Substitutions in a minibinder against a Bacillales AraC/XylS-type protein

The target is an HTH araC/xylS-type domain-containing protein from Bacillales.

Target sequence: MGTTGVDIHLSSFSRHIQPFWHLFREGLDTYIIRLQAEGECEALIDGEMVPVMPGDLLLFRPGELYDLRIGEKESPLGFSADYYVMCTGDWVDEWWNKQVRAKKSRIAEDSKLHSIWQQLILEKRRIDGGSPEILEALFKALCLLLDRAIFEAPAASSSSLLQGLKIKNYVEEHATSPIRLEDVARHAGISVTRTVHLFKEQFGYSVMQYALQVRLAMALRLMDNSNYTLERIAEETGFGSYTYFHRVFRERYGVAPGVYRRRS

Starting binder sequence: MRERIADINERLWKSAGNIGSAEFSDAARDLLALAQSITDPDDLRFLDHNFNHALDAHGIEPPSHPDVRALADYLEAQR

The two are predicted to dock like this:
């Protein structure tokens, strides 16, 4: 028994044609991995009840409040079908901690994913409770296919790494003009609030801090490779004024731009 | 009402791994008592559906536990 890295408590394909409320107010005892297959529901994500639509994958860890509702205000039809797994163990702990995954992700339809999940369900429902080794193998395969669906080819363009790179590329391409967060967010396909948080988490600095770094790098190249005055360099690189350029440059490099240029 | 049903179901879900426990028996008995107090047929159908989903999820059949059987019999009689 203790020879496996995961204990599958439950796994099923559920259909609900009536109102349903699955609540763990005092916190989950297990992980829950849940894929919405048909219809809709709503679930508590980061303090808000949000709609859950077909293709939405939900990931929760032990200790989290879990509140999932079917046939409530946000999902009035009272119809929902889902795949789920409730599990514990060292392997799933390790899987969970190895990468940051959103609590809700949109994933593409994948017949291999559905097939593996169905085999897990069938094995778990055997009268003898299933082979721990077979359950573990199927669960590990499921998790690896889920990671593929989340990270490699997102149909919803919901990969946070891809979104962060879109933001970074947009800033690099537009640094010589005023950068508006609304435009950056539109390019990345997410809200302004999400843009700010996502970029800071991924790269460790703000979108505007990065824009200034790109502008300074461009200014250094012009200082080395042109006869432009420092005033013209400030204009060409998007600072808008020499006074602002001078201040940002001095803060970054510790010396005034003119001093820096003479030394190089 | 529905919040009360959900809270008792949480107790049922968390104890279903050991149906011989006092925690499981207490949850099943509390759910029966609550079901008997319900006058709104929509709330009773809600309880019925959520209870049967918990049983199905855990592979629990009513004959396997007297308190589960008592609730199942009550709900059948109301249909």
């Amino acid at each position: 028994m203790g020879t496996t890295g995961v204990d599958i408590h439950l796994s099923s394909f559920s259909r609900h044609i009536q109102p349903f409320w699955h609540l763990f107010r005092e916190g989950l005892d297990t992980y829950i991995i849940r894929l919405q297959a048909e219809g809709e529901c709503e679930a508590l994500i980061d303090g808000e009840m949000v709609p859950v639509m077909p293709g939405d994958l939900l990931l929760f860890r032990p200790g989290e409040l879990y509140d999932l509702r079917i046939g409530e205000k946000e999902s009035p039809l009272g119809f929902s079908a889902d795949y789920y797994v409730m599990c514990t163990g060292d392997w799933v702990d390790e899987w969970w901690n190895k990468q940051v995954r959103a609590k809700k992700s949109r994933i593409a339809e994948d017949s291999k994913l559905h097939s593996i999940w169905q085999q897990l369900i069938l094995e778990k429902r055997r009268i003898d409770g299933g082979s721990p080794e077979i359950l573990e193998a199927l669960f590990k395969a499921l998790c690896l296919l889920l990671d593929r669906a989340i990270f490699e080819a997102p149909a919803a363009s919901s990969s946070s790494l891809l979104q962060g790179l879109k933001i970074k590329n947009y800033v690099e391409e537009h640094a010589t003009s005023p950068i508006r967060l609304e435009d950056v967010a539109r390019h990345a396909g997410i809200s302004v609030t999400r843009t700010v948080h996502l970029f800071k988490e991924q790269f460790g600095y703000s979108v505007m801090q990065y824009a200034l770094q790109v502008r300074l790098a461009m200014a250094l190249r012009l200082m080395d490779n042109s006869n432009y005055t420092l005033e013209r360099i400030a204009e060409e690189t998007g600072f808008g004024s020499y006074t602002y350029f001078h201040r940002v440059f001095r803060e970054r490099y510790g010396v005034a731009p003119g001093v820096y240029r003479r030394r190089s | 009402m529905r919040e009360r049903i959900a809270d008792i179901n949480e107790r049922l879900w968390k104890s279903a791994g050991n149906i011989g426990s006092a925690e499981f028996s207490d949850a099943a008995r509390d759910l029966l008592a609550l079901a008997q107090s319900i006058t709104d047929p929509d709330d009773l159908r809600f309880l019925d559906h959520n209870f049967n989903h918990a049983l199905d999820a855990h592979g629990i059949e009513p004959p396997s536990h007297p308190d589960v059987r008592a609730l199942a019999d009550y709900l059948e009689a109301q249909r």

All structures and binding outcomes here come from computed models of the complex, and none was measured.

Step 1. G17→R made the modelled interaction stronger. The glycine, in the binder loop after helix 1, had no lasting contact with the target. Arginine reached a target strand, where it formed a salt bridge with D7 and both hydrogen-bonded to H9 and lay against it. A long, positively charged side chain suits an acidic residue next to a polar ring, and the gain probably came from engaging this unused patch. This design became the parent.

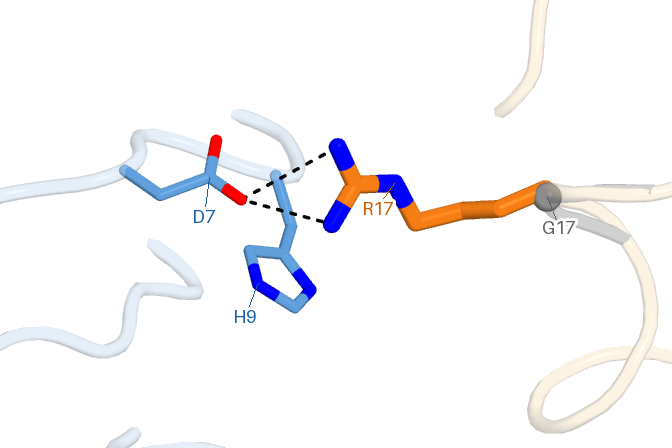
G17→R beside target D7 and H9, with the old binder laid onto the new pose, the old residue in gray, the new one in orange and the target's residues in blue. These views use one predicted model apiece and draw its polar contacts as dashes; the text goes by what most predictions agree on, which may be fewer bonds.

Step 2. H58→F left the predicted binding about where it was. The histidine, on binder helix 3, rested against target L10, and phenylalanine did the same. A nonpolar ring might seem the better partner for a leucine, but it found no additional residue to touch, and either ring apparently served. The parent kept H58.

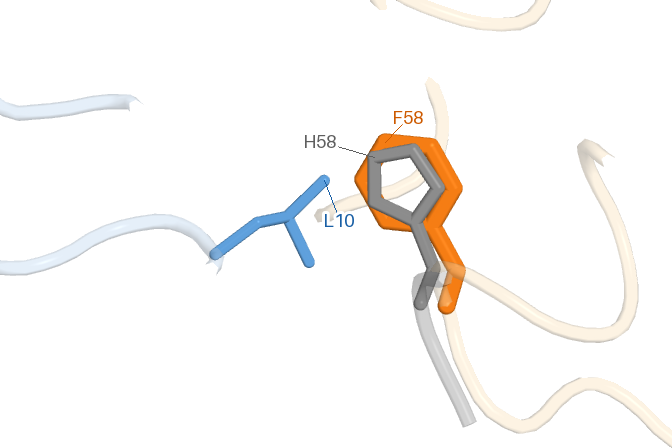
H58→F next to target L10.

Step 3. D7→L + H49→Y was predicted to stabilize the complex. On binder helix 1, the aspartate had formed a salt bridge with target R25. Leucine gave that up and nestled against target L23 and R25, a reasonable match because arginine has a hydrocarbon stem beneath its charged tip. On helix 3, tyrosine preserved the histidine's hydrogen bond to target H16 and its contacts with Q18 and F20, now with a larger ring. The salt bridge from binder K14 to target D29, seen in the starting design but missing in the parent, also returned. Better nonpolar packing is a plausible explanation, though neither substitution was tried alone and the credit cannot be divided. Both were carried forward in the new parent.

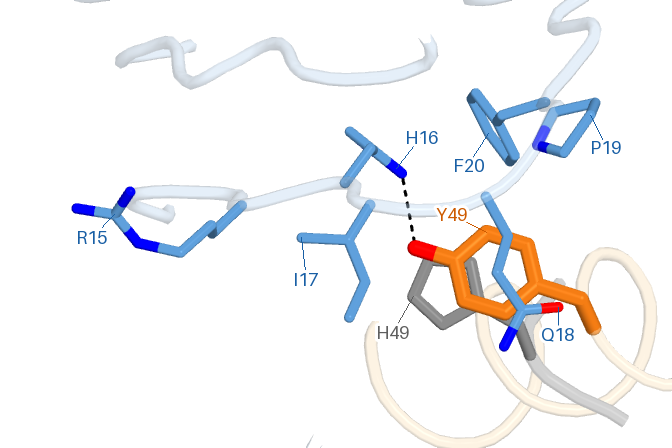
H49→Y with the target stretch from R15 to F20, including H16 and Q18.

Step 4. R69→Q was harmless in the model, but brought no benefit. This position on binder helix 4 made no consistent contact with the target as either arginine or glutamine, so removing its charge presumably had little to act on. The substitution was not kept.

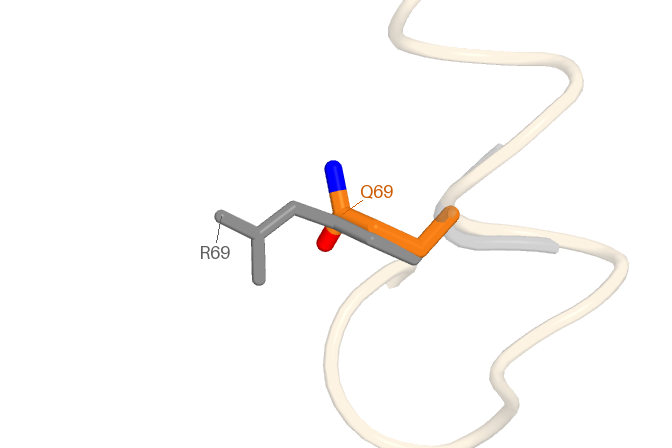
The binder's R69→Q, with no target residue near enough to be drawn.

Step 5. With H53→Y, the design was about as likely to bind as the parent, by the model. The histidine on binder helix 3 sat against target H16 and F20. Tyrosine held on to both and extended to target S14, touching it and forming a hydrogen bond. The contacts do not explain why this brought no gain, although a new hydrogen bond often just replaces one to water. H53 stayed.

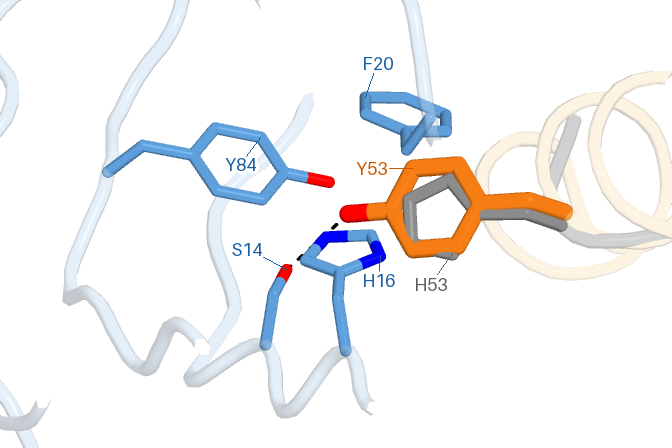
H53→Y among target S14, H16, F20 and Y84.

Step 6. L7→M made no real difference to the modelled interaction. Where leucine on binder helix 1 had fitted against target L23 and R25, the more flexible methionine only grazed them. That the looser fit was tolerated suggests that close packing here is not essential, and it is a reason for caution in crediting leucine with the gain in step 3. The parent retained L7.

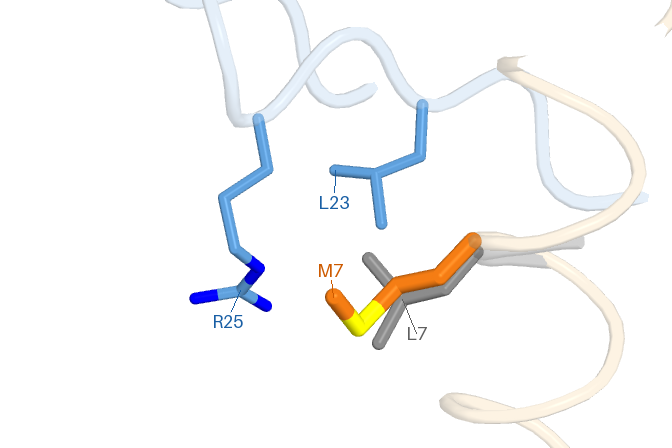
L7→M alongside target L23 and R25.

Step 7. W13→S + H53→N was predicted to be very harmful. The tryptophan on binder helix 1 had covered a largely hydrophobic patch made of target L10, H22, F24 and M86, and the small, polar serine kept no steady hold on any of it. On helix 3, asparagine still met target F20 but lost the histidine's contact with H16. Removing the broad indole ring seems the likelier cause, since it tied together side chains from several target strands. The substitutions came as a pair, however, so a share for position 53 cannot be excluded. Both were dropped.

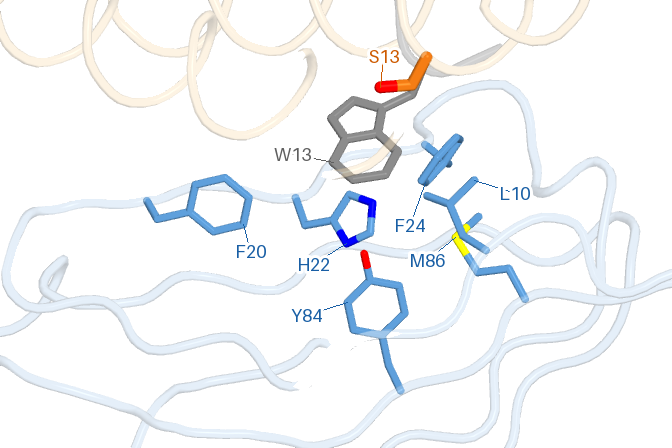
W13→S facing target L10, H22, F24 and M86, with F20 and Y84 also drawn.

Step 8. E3→D neither stabilized nor destabilized the predicted complex to any real degree. The glutamate, near the start of binder helix 1, had leaned on target W21 and formed a salt bridge with R25. Aspartate carries the same charge but is one carbon shorter, and it lost the bridge and merely brushed target W21 and R69. Contacts from binder W13 to target M86 and from binder F46 to target F20 also lapsed. All of this was tolerated, which suggests that the salt bridge contributed little. E3 remained in the parent.

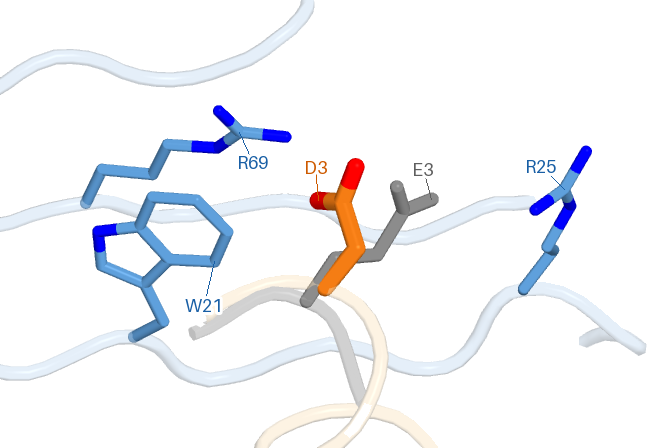
E3→D near target W21, R25 and R69.

Step 9. The predicted strength of binding held steady with K14→R. Lysine on binder helix 1 lay along target F24 and D29, hydrogen-bonded to the backbone of G27 and formed a salt bridge with D29. Arginine reproduced this apart from the packing against D29, while binder W13 lost touch with target M86. Both residues offer a hydrocarbon stem for the phenyl ring and a positive tip for the carbonyl and carboxylate, which probably made them interchangeable. The lysine was kept.

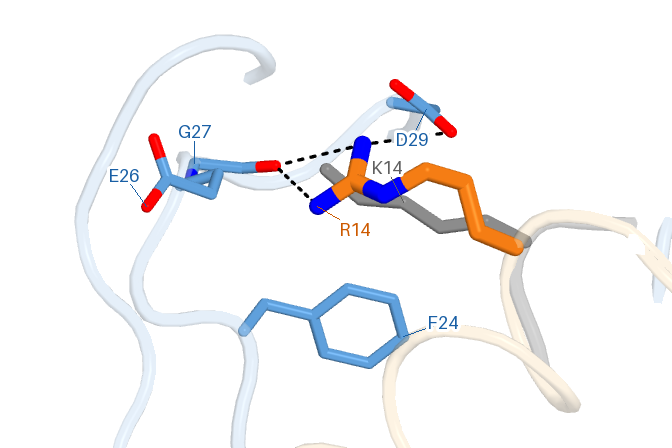
K14→R with target F24, E26, G27 and D29.

Step 10. G20→R + R69→Q had no appreciable effect on the modelled interaction. Neither binder position, 20 in the loop or 69 on helix 4, engaged the target before or after. The comparison with step 1 is useful, because the same glycine-to-arginine change, only three residues along, found no partner here. The earlier benefit therefore seems to have depended on placing the arginine within reach of target D7 and H9. The parent was unchanged.

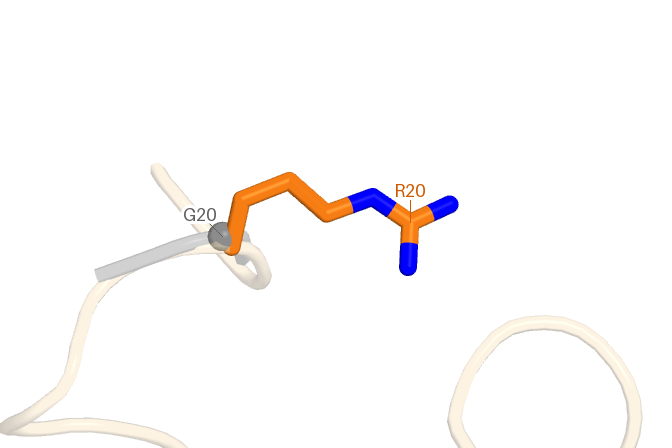
G20→R in the binder loop, where no target residue is close enough to be shown.

Step 11. N50→Y made the design far less likely to bind, by the model. In the parent, this asparagine on binder helix 3 hydrogen-bonded to the backbone of target P19 and W21 while resting against F20. Tyrosine touched F20 and W21 and still bonded to the W21 backbone, but the bond to P19 was gone. Binder E10 also lost contact with target L23, and binder F46 with target F20. A compact amide can donate and accept hydrogen bonds at a spacing that suits an exposed backbone edge. The bulky ring probably could not reproduce that geometry and disturbed the surrounding fit, even with aromatic neighbours on offer. N50 was retained.

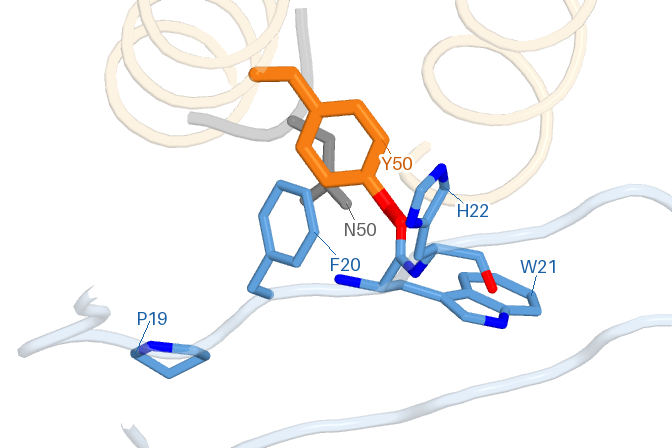
N50→Y against target P19, F20, W21 and H22.

Step 12. R2→V + E10→L, both on binder helix 1, weakened the modelled interaction sharply. Valine stayed in contact with target W21, as arginine had been. The glutamate had lain across target L23 and F24 and hydrogen-bonded to the backbone of R25 and E26, whereas leucine kept only the F24 contact. The damage spread along the helix: binder A6 lost target L23, W13 lost F24, and K14 lost its hydrogen bond to G27. A carboxylate can anchor a loop through its backbone NH groups and leucine cannot, so position 10 is the main suspect, though it was never changed alone. Neither substitution was adopted.

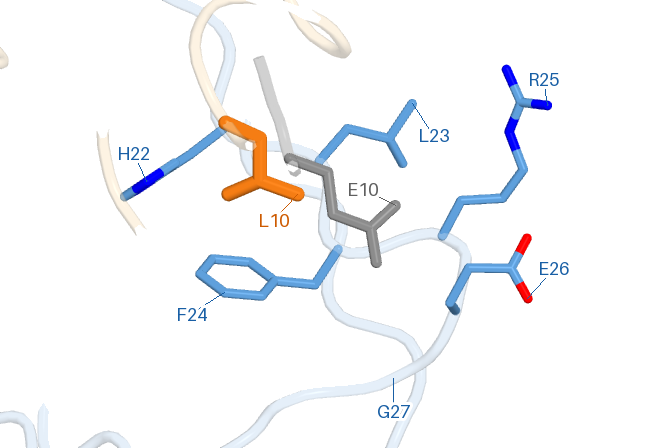
E10→L beside target residues H22 to G27, including L23, F24, R25 and E26.

Step 13. E3→Q came out neutral in the prediction. Glutamine has the length of glutamate without the charge, and it preserved the contact from binder helix 1 to target W21 while giving up the salt bridge with R25. Together with step 8, this showed the bridge to be dispensable in the model, whether the side chain was shortened or neutralized. The parent again kept E3.

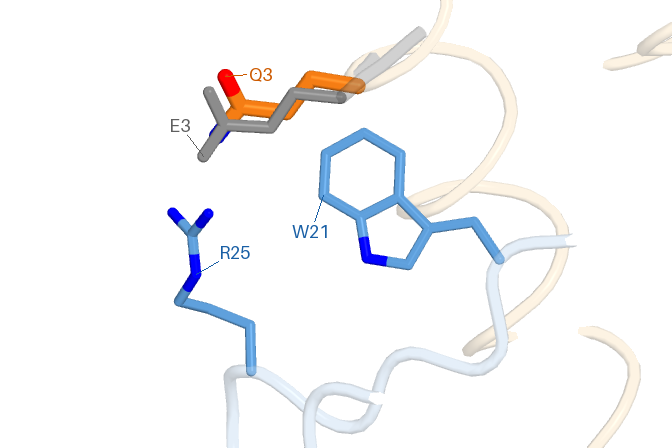
E3→Q with target W21 and R25.

Step 14. A6→Q + F46→H left the complex about as stable as the parent's in the model. On binder helix 1, glutamine maintained the alanine's contacts with target W21 and L23 and added a hydrogen bond to the W21 backbone. On helix 3, phenylalanine had spanned target P19, F20 and W21, but the smaller, more polar histidine only skimmed W21. Binder E10 picked up a contact with target E26, while binder L7 and E10 both lost target L23 and the salt bridge from binder K14 to target D29 disappeared. A gain may have offset a loss, or both substitutions may have mattered little, and the pair cannot distinguish these cases. Neither was carried forward.

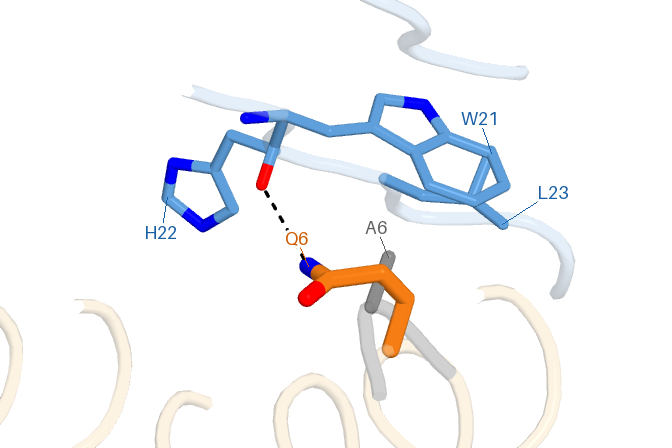
A6→Q next to target W21, H22 and L23.

The best design overall was the parent from step 3, carrying D7→L + G17→R + H49→Y. It was predicted to bind much more strongly than the starting design, and its interface was modelled with confidence.

Final binder sequence: MRERIALINERLWKSARNIGSAEFSDAARDLLALAQSITDPDDLRFLDYNFNHALDAHGIEPPSHPDVRALADYLEAQR

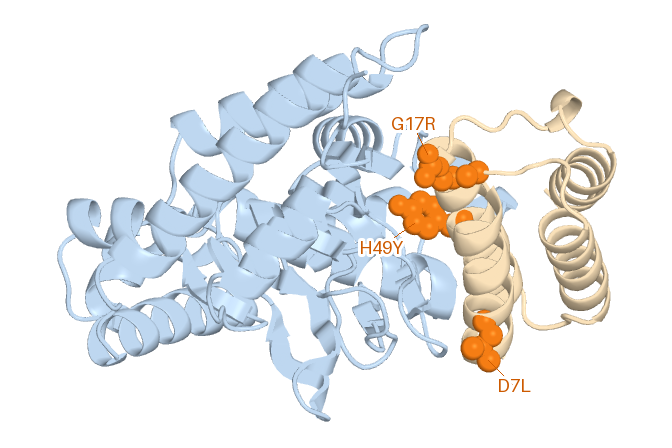
The whole final complex, with the target in pale blue, the binder in pale orange and the side chains of D7→L, G17→R and H49→Y as orange spheres.

For this target, the predictions favor a binder that combines hydrophobic cover with well-placed hydrogen bonds to the backbone. At binder position 50 they favor a compact amide for the backbone of target P19 and W21, and at position 17 an arginine that reaches target D7 and H9. With less certainty, because the evidence came from paired substitutions, they favor a large aromatic at 13 over target L10, H22, F24 and M86, and glutamate at 10 for the backbone of target R25 and E26. Leucine at 7, by target L23 and R25, and tyrosine at 49, by target H16, Q18 and F20, were favored as a pair.

The model left more freedom elsewhere on the binder, accepting lysine or arginine at 14, histidine or tyrosine at 53, histidine or phenylalanine at 58, and the loss of the salt bridge from position 3. Changing the charge at 20 or 69, which were out of contact, offered nothing. The predictions argue against a bulky ring at 50 and, more tentatively, against a small polar residue at 13 or a purely hydrophobic one at 10.